Fitting a small helical binder to a ribosomal subunit interface protein

A methionine sits on a strand of this target, with a pair of valines just before it and a lysine just after, forming a greasy patch bordered by charge. The target is a ribosomal subunit interface protein from Candidatus Falkowbacteria, or possibly one domain of it.

Target sequence: MNIQIKSENLTLTPEIKAYAKEKVNALEKYLSDTQVIDCKVKLALVTNHHQKGDICECKLVLSLPKETLVVMKAEKDIFKAIDKVKDHMARSIEKYKEMR

The starting design is a 94-residue minibinder: MSDEEERQRDRLEDIADEFQDEIQDIVQEFNAENPETEKEVEKELRSQQIFFRRLMDEMAENPENYEAYRRAMGGFHRRSLRRLRRLMRRLRRR

Backbone model:
């Protein structure tokens, strides 16, 4: 699967990039009979006004035939955000397959 | 922190996770590919995390107020859902 990863206000270290690719590629088993038109990941760090509790966001946009699936999660930890996005997207893909 | 306080924080974190899932279900229900919609959803998620984190930190200092904090999270979330649903309906109508 061809994955485009970008970041906003967050250093995209090799570890973070590899983790995001690993988790998103794990979704391929749910898509074995489905063409993936596009796959985009945005990883972001958001600083709040109190400088406590920085927020890490992960957004995954998966473009499929006739429908685009979007999942966004915000967590204290970028790796947790990636995990939550992958888990929710897996459920969204199953729903997509059931409705076709 | 006592065992009860730790359990209370874990419960609020679980509730916060459930609230994020509800927001994502709304996004998927309306299948909103509009960049303005994505921007608004990101704003709501960010606002919730900031608010919920502040409440959980305050609870650590005032654990006897757990129910008030839980209710405040619920109220904030219901207002978020109402705003997003209204926006999504407006955009869907074109």
């Amino acid at each position: 699967m061809n994955i485009q990863i970008k970041s906003e206000n967050l250093t995209l270290t090799p570890e973070i990039k590899a983790y995001a690719k690993e988790k998103v590629n794990a979704l391929e088993k749910y898509l074995s009979d489905t063409q993936v038109i596009d796959c985009k990941v945005k990883l972001a760090l958001v600083t709040n006004h109190h400088q406590k509790g920085d927020i890490c966001e992960c957004k995954l946009v998966l473009s499929l035939p006739k429908e685009t699936l979007v999942v966004m999660k915000a967590e204290k930890d970028i790796f947790k955000a990636i995990d939550k996005v992958k888990d929710h997207m897996a459920r969204s893909i199953e729903k997509y397959k059931e409705m076709r | 922190m006592s065992d009860e306080e730790e359990r209370q924080r874990d419960r609020l974190e679980d509730i916060a996770d459930e609230f994020q899932d509800e927001i994502q279900d709304i996004v998927q229900e309306f299948n909103a590919e509009n960049p303005e919609t994505e921007k608004e959803v990101e704003k709501e998620l960010r606002s919730q995390q900031i608010f919920f984190r502040r409440l959980m930190d305050e609870m650590a200092e005032n654990p006897e107020n757990y129910e008030a904090y839980r209710r405040a999270m619920g109220g904030f979330h219901r207002r978020s859902l109402r705003r997003l649903r209204r926006l999504m309906r407006r955009l869907r109508r074109r």

That methionine is the target's M72, and the binder's first two helices both reach it. The first helix also meets H88 and neighboring basic residues on a target helix, while the second lies across the target's strands. Every structure and binding outcome here is a prediction, with no experimental measurement behind it. Each candidate is made by mutating the incumbent, the best design so far, and is judged against it.

1. Does N31I damage binding to the target? The binder's N31, on the first helix, only grazes the target's E67. The mutation does no damage: predicted binding improves, and N31I is carried forward. The isoleucine lightly touches the target's V70, the pose shifts, and the binder's Q49 picks up contacts with the target's K73 and the M72 backbone. A nonpolar side chain plausibly suits a valine neighbor, though with so light a touch the gain may owe more to the new pose.

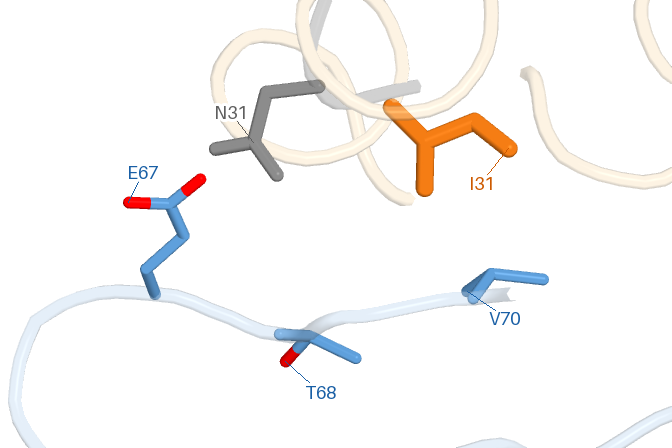
N31I near the target's E67, T68 and V70, with the old side chain in gray, the new one in orange and target residues in blue. Dashes in these pictures mark polar contacts in a single prediction; a bond that most other predictions lack is treated as absent in the text.

2. If the binder carried R46Y, would its binding get stronger? Its R46, on the second helix, forms a salt bridge with the target's E57 and rests against M72, though it also lies near the like-charged K42. No, binding is predicted to weaken instead, and the arginine stays. Tyrosine touches the target's V46, E57 and M72 but has no charge to offer E57. The lost salt bridge seems to be worth more than the added packing and the relief from repulsion.

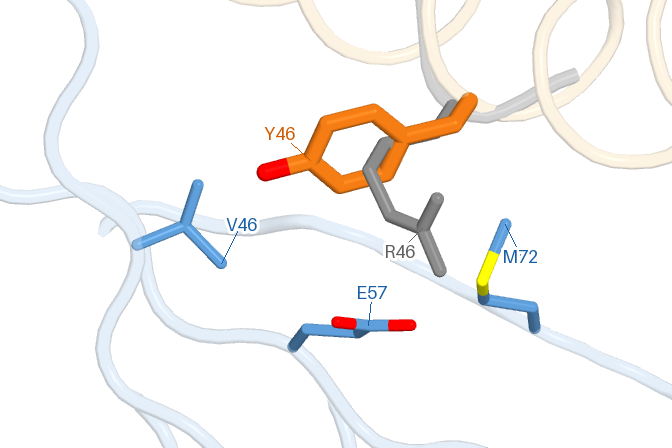
R46Y with the target's V46, E57 and M72.

3. What does Q49L do to the strength of the complex? The binder's Q49, on the second helix, hydrogen bonds to the target backbone at M72 and A74 and leans on K73. The mutation strengthens the modelled complex and joins the incumbent. Leucine gives up those bonds and settles against M72. The binder's E38 and E42 now touch the target's V70, although E38 loses its salt bridge to K59. Covering the greasy patch apparently repays the lost polar contacts.

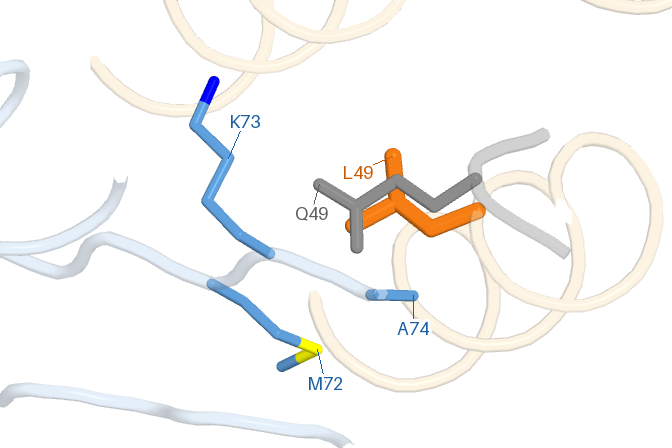
Q49L with the target's M72, K73 and A74.

4. Does the I50M variant gain or lose affinity compared with the incumbent? The binder's I50, next along the second helix, sits against the target's V46. The variant loses predicted affinity and is set aside. Methionine reaches both V46 and I55 on the target, but the binder's R54 loses touch with I55, and its E38 and E42 come away from V70. The flexible side chain may gain its own contact at the expense of packing elsewhere.

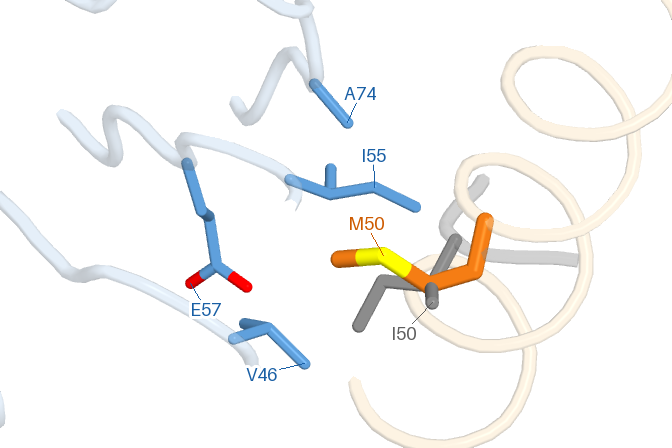
I50M with the target's V46, I55, E57 and A74.

5. Does Q24N leave the binder's affinity intact? Its Q24, on the first helix, lies against the target's V71 and H88 and hydrogen bonds to the backbone of V70 and M72. Predicted affinity actually increases, so Q24N is kept. Asparagine holds the same contacts except for the V70 bond, and the binder's Q28 trades its bonds to the target's E67 and T68 for one to S92. A shorter amide may hold the strand with less flexibility to give up, but the contacts alone do not explain the gain.

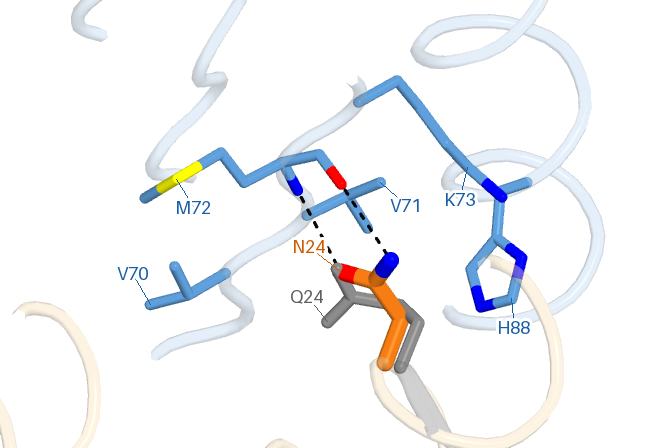
Q24N with the target's V70, V71, M72, K73 and H88.

6. Would you expect R54G to help the binder engage the target? The binder's R54, on the second helix, rests on the target's I55. No, the prediction is that it hinders engagement badly, and the incumbent stands. Glycine makes no lasting contact, the pose shifts, and the binder's Q20 loses its hold on the target's K73, A74 and E75. New salt bridges elsewhere do not compensate. Losing the cover over I55 is a likely cause, and glycine also tends to loosen a helix.

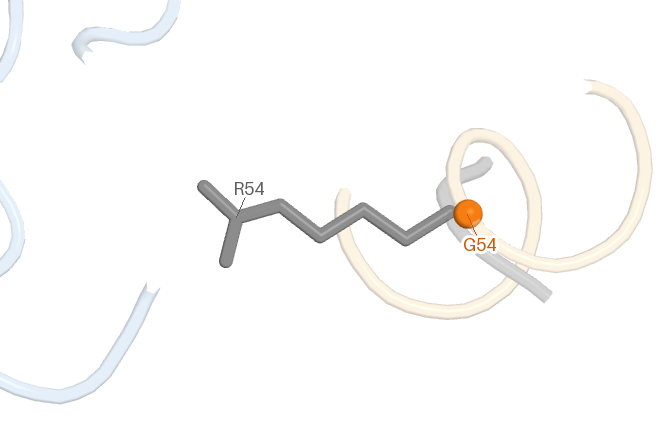
R54G, with the old binder laid onto the new pose and no target residue close enough to draw.

7. Does R54L damage binding? It replaces the same binder arginine that lies against the target's I55. It doesn't; predicted binding is stable, and with no clear gain the incumbent keeps R54. Leucine preserves the I55 contact and also touches N48 in a target loop. Set beside glycine, this suggests that the position needs a helix-friendly side chain able to cover I55, and that the positive charge is dispensable.

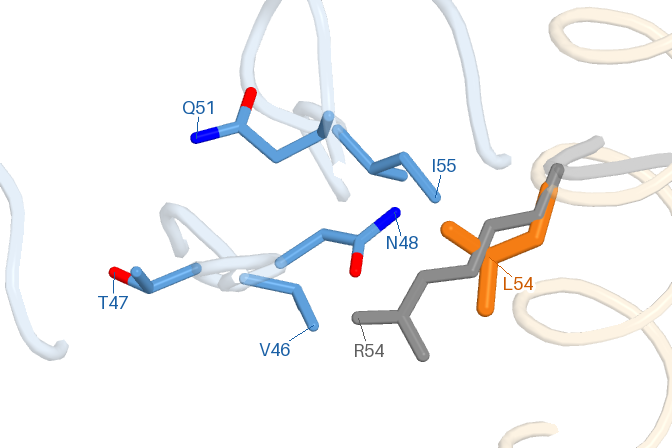
R54L with the target's V46, T47, N48, Q51 and I55.

8. If the binder carried both R54Y and E61I, would it bind more strongly? Both sit on its second helix, where R54 touches the target's I55 and E61 just brushes K52. No, computed binding becomes much weaker, and neither mutation is kept. The tyrosine meets the target's Q51 instead of I55, and the isoleucine finds no steady partner. Leaving I55 fits the glycine result, but removing an acid near K52 could also matter, so neither mutation can take the blame alone.

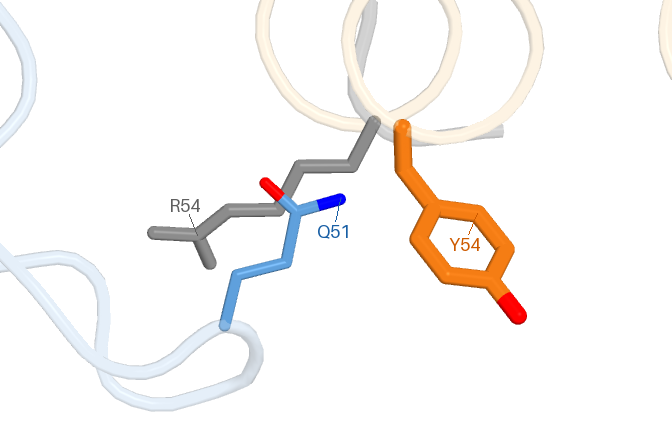
R54Y with the target's Q51, the old binder laid onto the new pose.

9. What does I50Y do to the strength of the complex? The binder's I50 still has the target's V46 as its partner. The predicted strength shows no notable change, so isoleucine remains. Tyrosine spreads over the target's V46, I55, E57 and A74 and hydrogen bonds to E57. Meanwhile, the binder's R46 comes near the like-charged K59, and its Q20 loses a bond to the target's E75, which may cancel the benefit. There is evidently room for a ring, so bulk alone is unlikely to explain the methionine result.

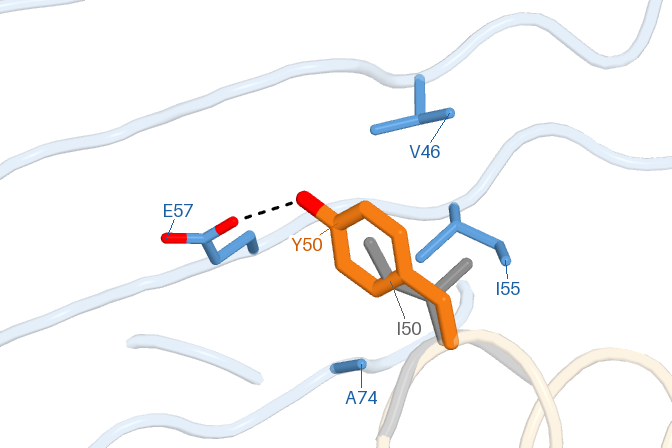
I50Y with the target's V46, I55, E57 and A74.

10. Does the E29M variant gain or lose affinity? The binder's E29, on the first helix, has no regular contact with the target. Neither; predicted affinity is conserved, and the mutation is not taken up. Methionine finds no partner either. The binder's Q28 swaps back from the target's S92 to E67 and T68, as it does with R54L, again without apparent consequence.

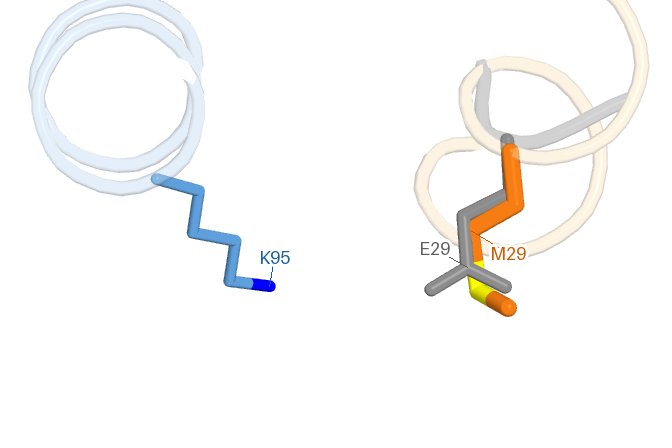
E29M with the target's K95.

11. Does E13D leave affinity intact? The binder's E13, early in the first helix, forms a salt bridge with the target's K80 while sitting near the like-charged E75. No, predicted affinity drops sharply, and the glutamate stays. Aspartate keeps the charge but is a carbon shorter, and it hardly reaches K80. The missing salt bridge is a plausible cause, perhaps compounded by aspartate's poorer fit in helices.

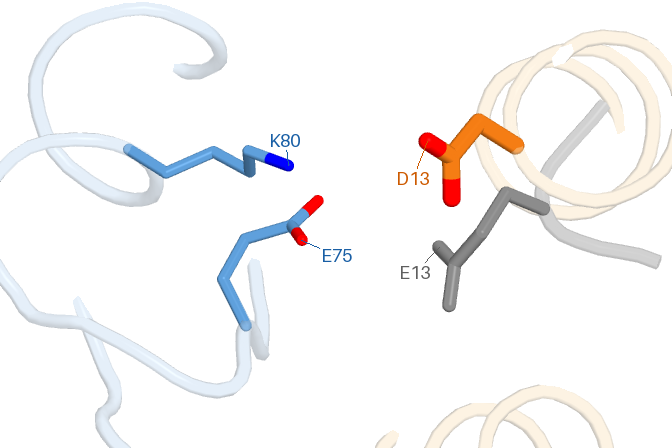
E13D with the target's E75 and K80.

12. Would you expect E42N to help engagement? The binder's E42, on the second helix, pairs with the target's K59 and lies against V70. No, it is predicted to hinder engagement severely and is dropped. The variant cannot be placed on the target with confidence, so there are no new contacts to read. Asparagine is shorter and neutral, and probably cannot replace a side chain that serves both a lysine and a valine.

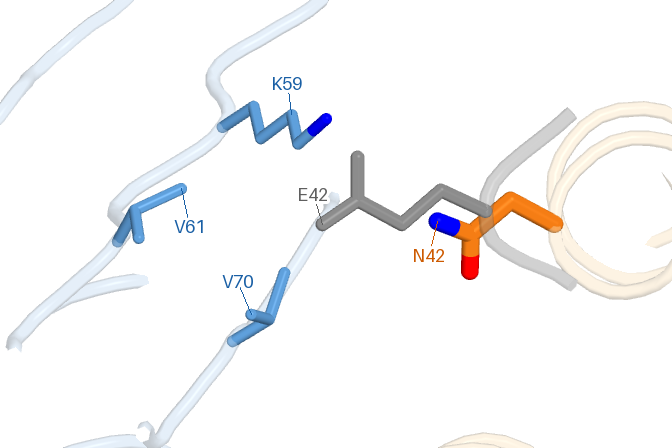
E42N with the target's K59, V61 and V70.

13. Do D25N and E38Q together damage binding? The binder's D25, on the first helix, hydrogen bonds to the target's H88, and its E38, on the second, touches V70. They don't; predicted binding improves, and both enter the incumbent. The amides keep those same contacts, while the binder's Q28 returns from the target's S92 to E67 and T68. Neither acid had a salt bridge in the incumbent, so neutral versions may be cheaper to bury. How the credit divides between them is unknown.

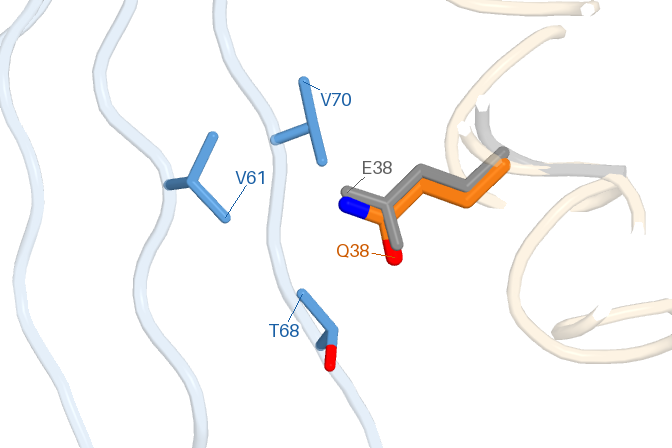
E38Q with the target's V61, T68 and V70.

14. If the binder carried E42A and R53M, would binding get stronger? Its E42 holds the target's K59 and V70. Its R53, also on the second helix, lies across the target's I55, A74 and E75, bonds to the A74 backbone and forms a salt bridge with E75. No, predicted binding weakens greatly, and both mutations are discarded. No reliable pose emerges. Given the E42N result, losing the glutamate could be enough, which leaves the cost of R53M unresolved.

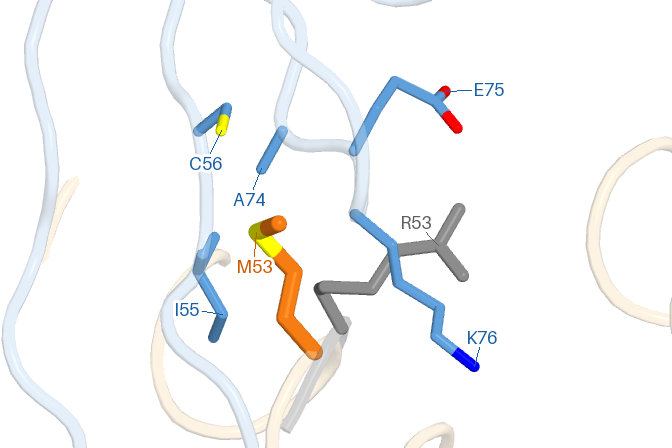
R53M with the target's I55, A74, E75 and K76, the variant laid onto the earlier design's pose.

15. What do Q20I and R54T do to the strength of the complex? The binder's Q20, on the first helix, touches the target's K73 and hydrogen bonds to E75 and the A74 backbone, while its R54 covers I55. The pair weakens the modelled complex substantially and is not kept. Isoleucine still touches K73 but cannot make those bonds, and threonine only skims the target's H50 and I55. Either loss could be responsible, and the poor cover of I55 echoes the glycine and tyrosine variants.

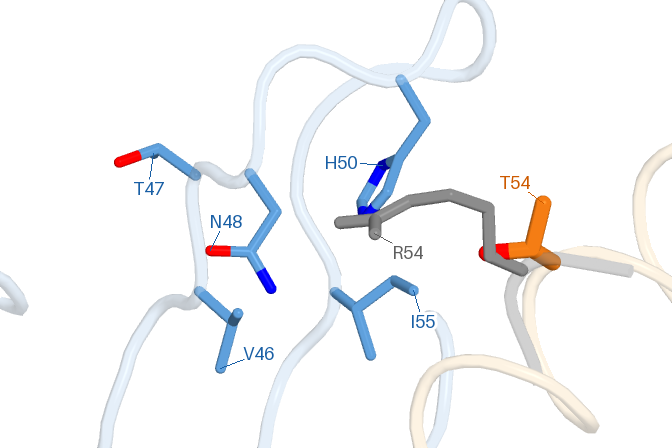
R54T with the target's V46, N48, H50 and I55.

16. Does I50Y gain or lose affinity now that the incumbent carries D25N and E38Q? The binder's I50 again rests on the target's V46. Neither; computed affinity is conserved, and the incumbent is unchanged. Tyrosine makes the same broad contacts and the same bond to the target's E57, and the binder's R46 again approaches the target's K59. Q20 keeps its bond this time, so that repulsion is the more consistent candidate for offsetting the extra contact.

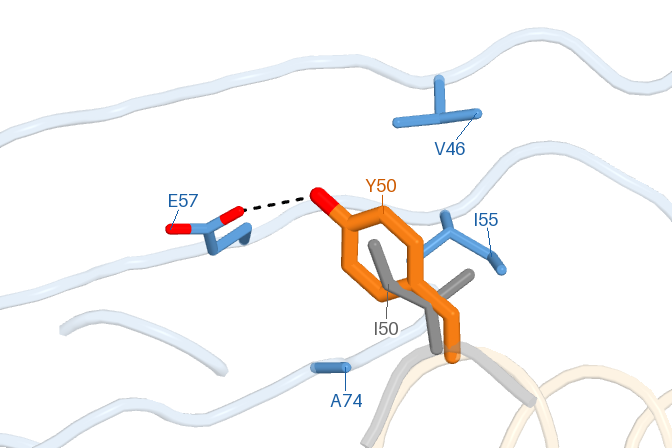
I50Y with the target's V46, I55, E57 and A74.

The best design overall comes from candidate 13 and carries Q24N, D25N, N31I, E38Q and Q49L. It is predicted to bind far better than the start, with a confidently modelled interface.

Its sequence: MSDEEERQRDRLEDIADEFQDEINNIVQEFIAENPETQKEVEKELRSQLIFFRRLMDEMAENPENYEAYRRAMGGFHRRSLRRLRRLMRRLRRR

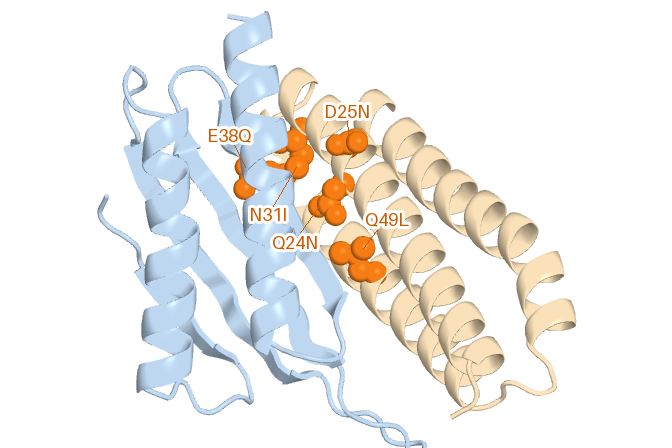
The whole final complex, with the target in pale blue, the binder in pale orange and the side chains that differ from the start as orange spheres.

The predictions favor a binder that covers the target's V70 and M72 with nonpolar side chains, here I31, L45 and L49. Along the first helix they favor amides: Q20, N24 and Q28 bond to the target's strand backbone, and N25 bonds to H88. Neutral residues at binder positions 25 and 38 are favored as a pair.

Charge looks most useful where it has a partner. The binder's E42 pairs with the target's K59, and its R46 with E57. Glutamate is also favored over aspartate at binder position 13, although its salt bridge to K80 does not persist in the final model. The binder's D17, D21, R53 and E61 form further salt bridges, but none is tested alone. Binder position 54 appears to need a side chain that covers the target's I55, such as arginine or leucine, and position 50 accepts isoleucine or tyrosine.

The predictions argue against shortening E13, replacing E42 with a small neutral residue, trading R46 for tyrosine, putting methionine at 50 or pulling position 54 away from the target's I55. Extra contact alone earns little on this surface, especially when it costs an established pairing.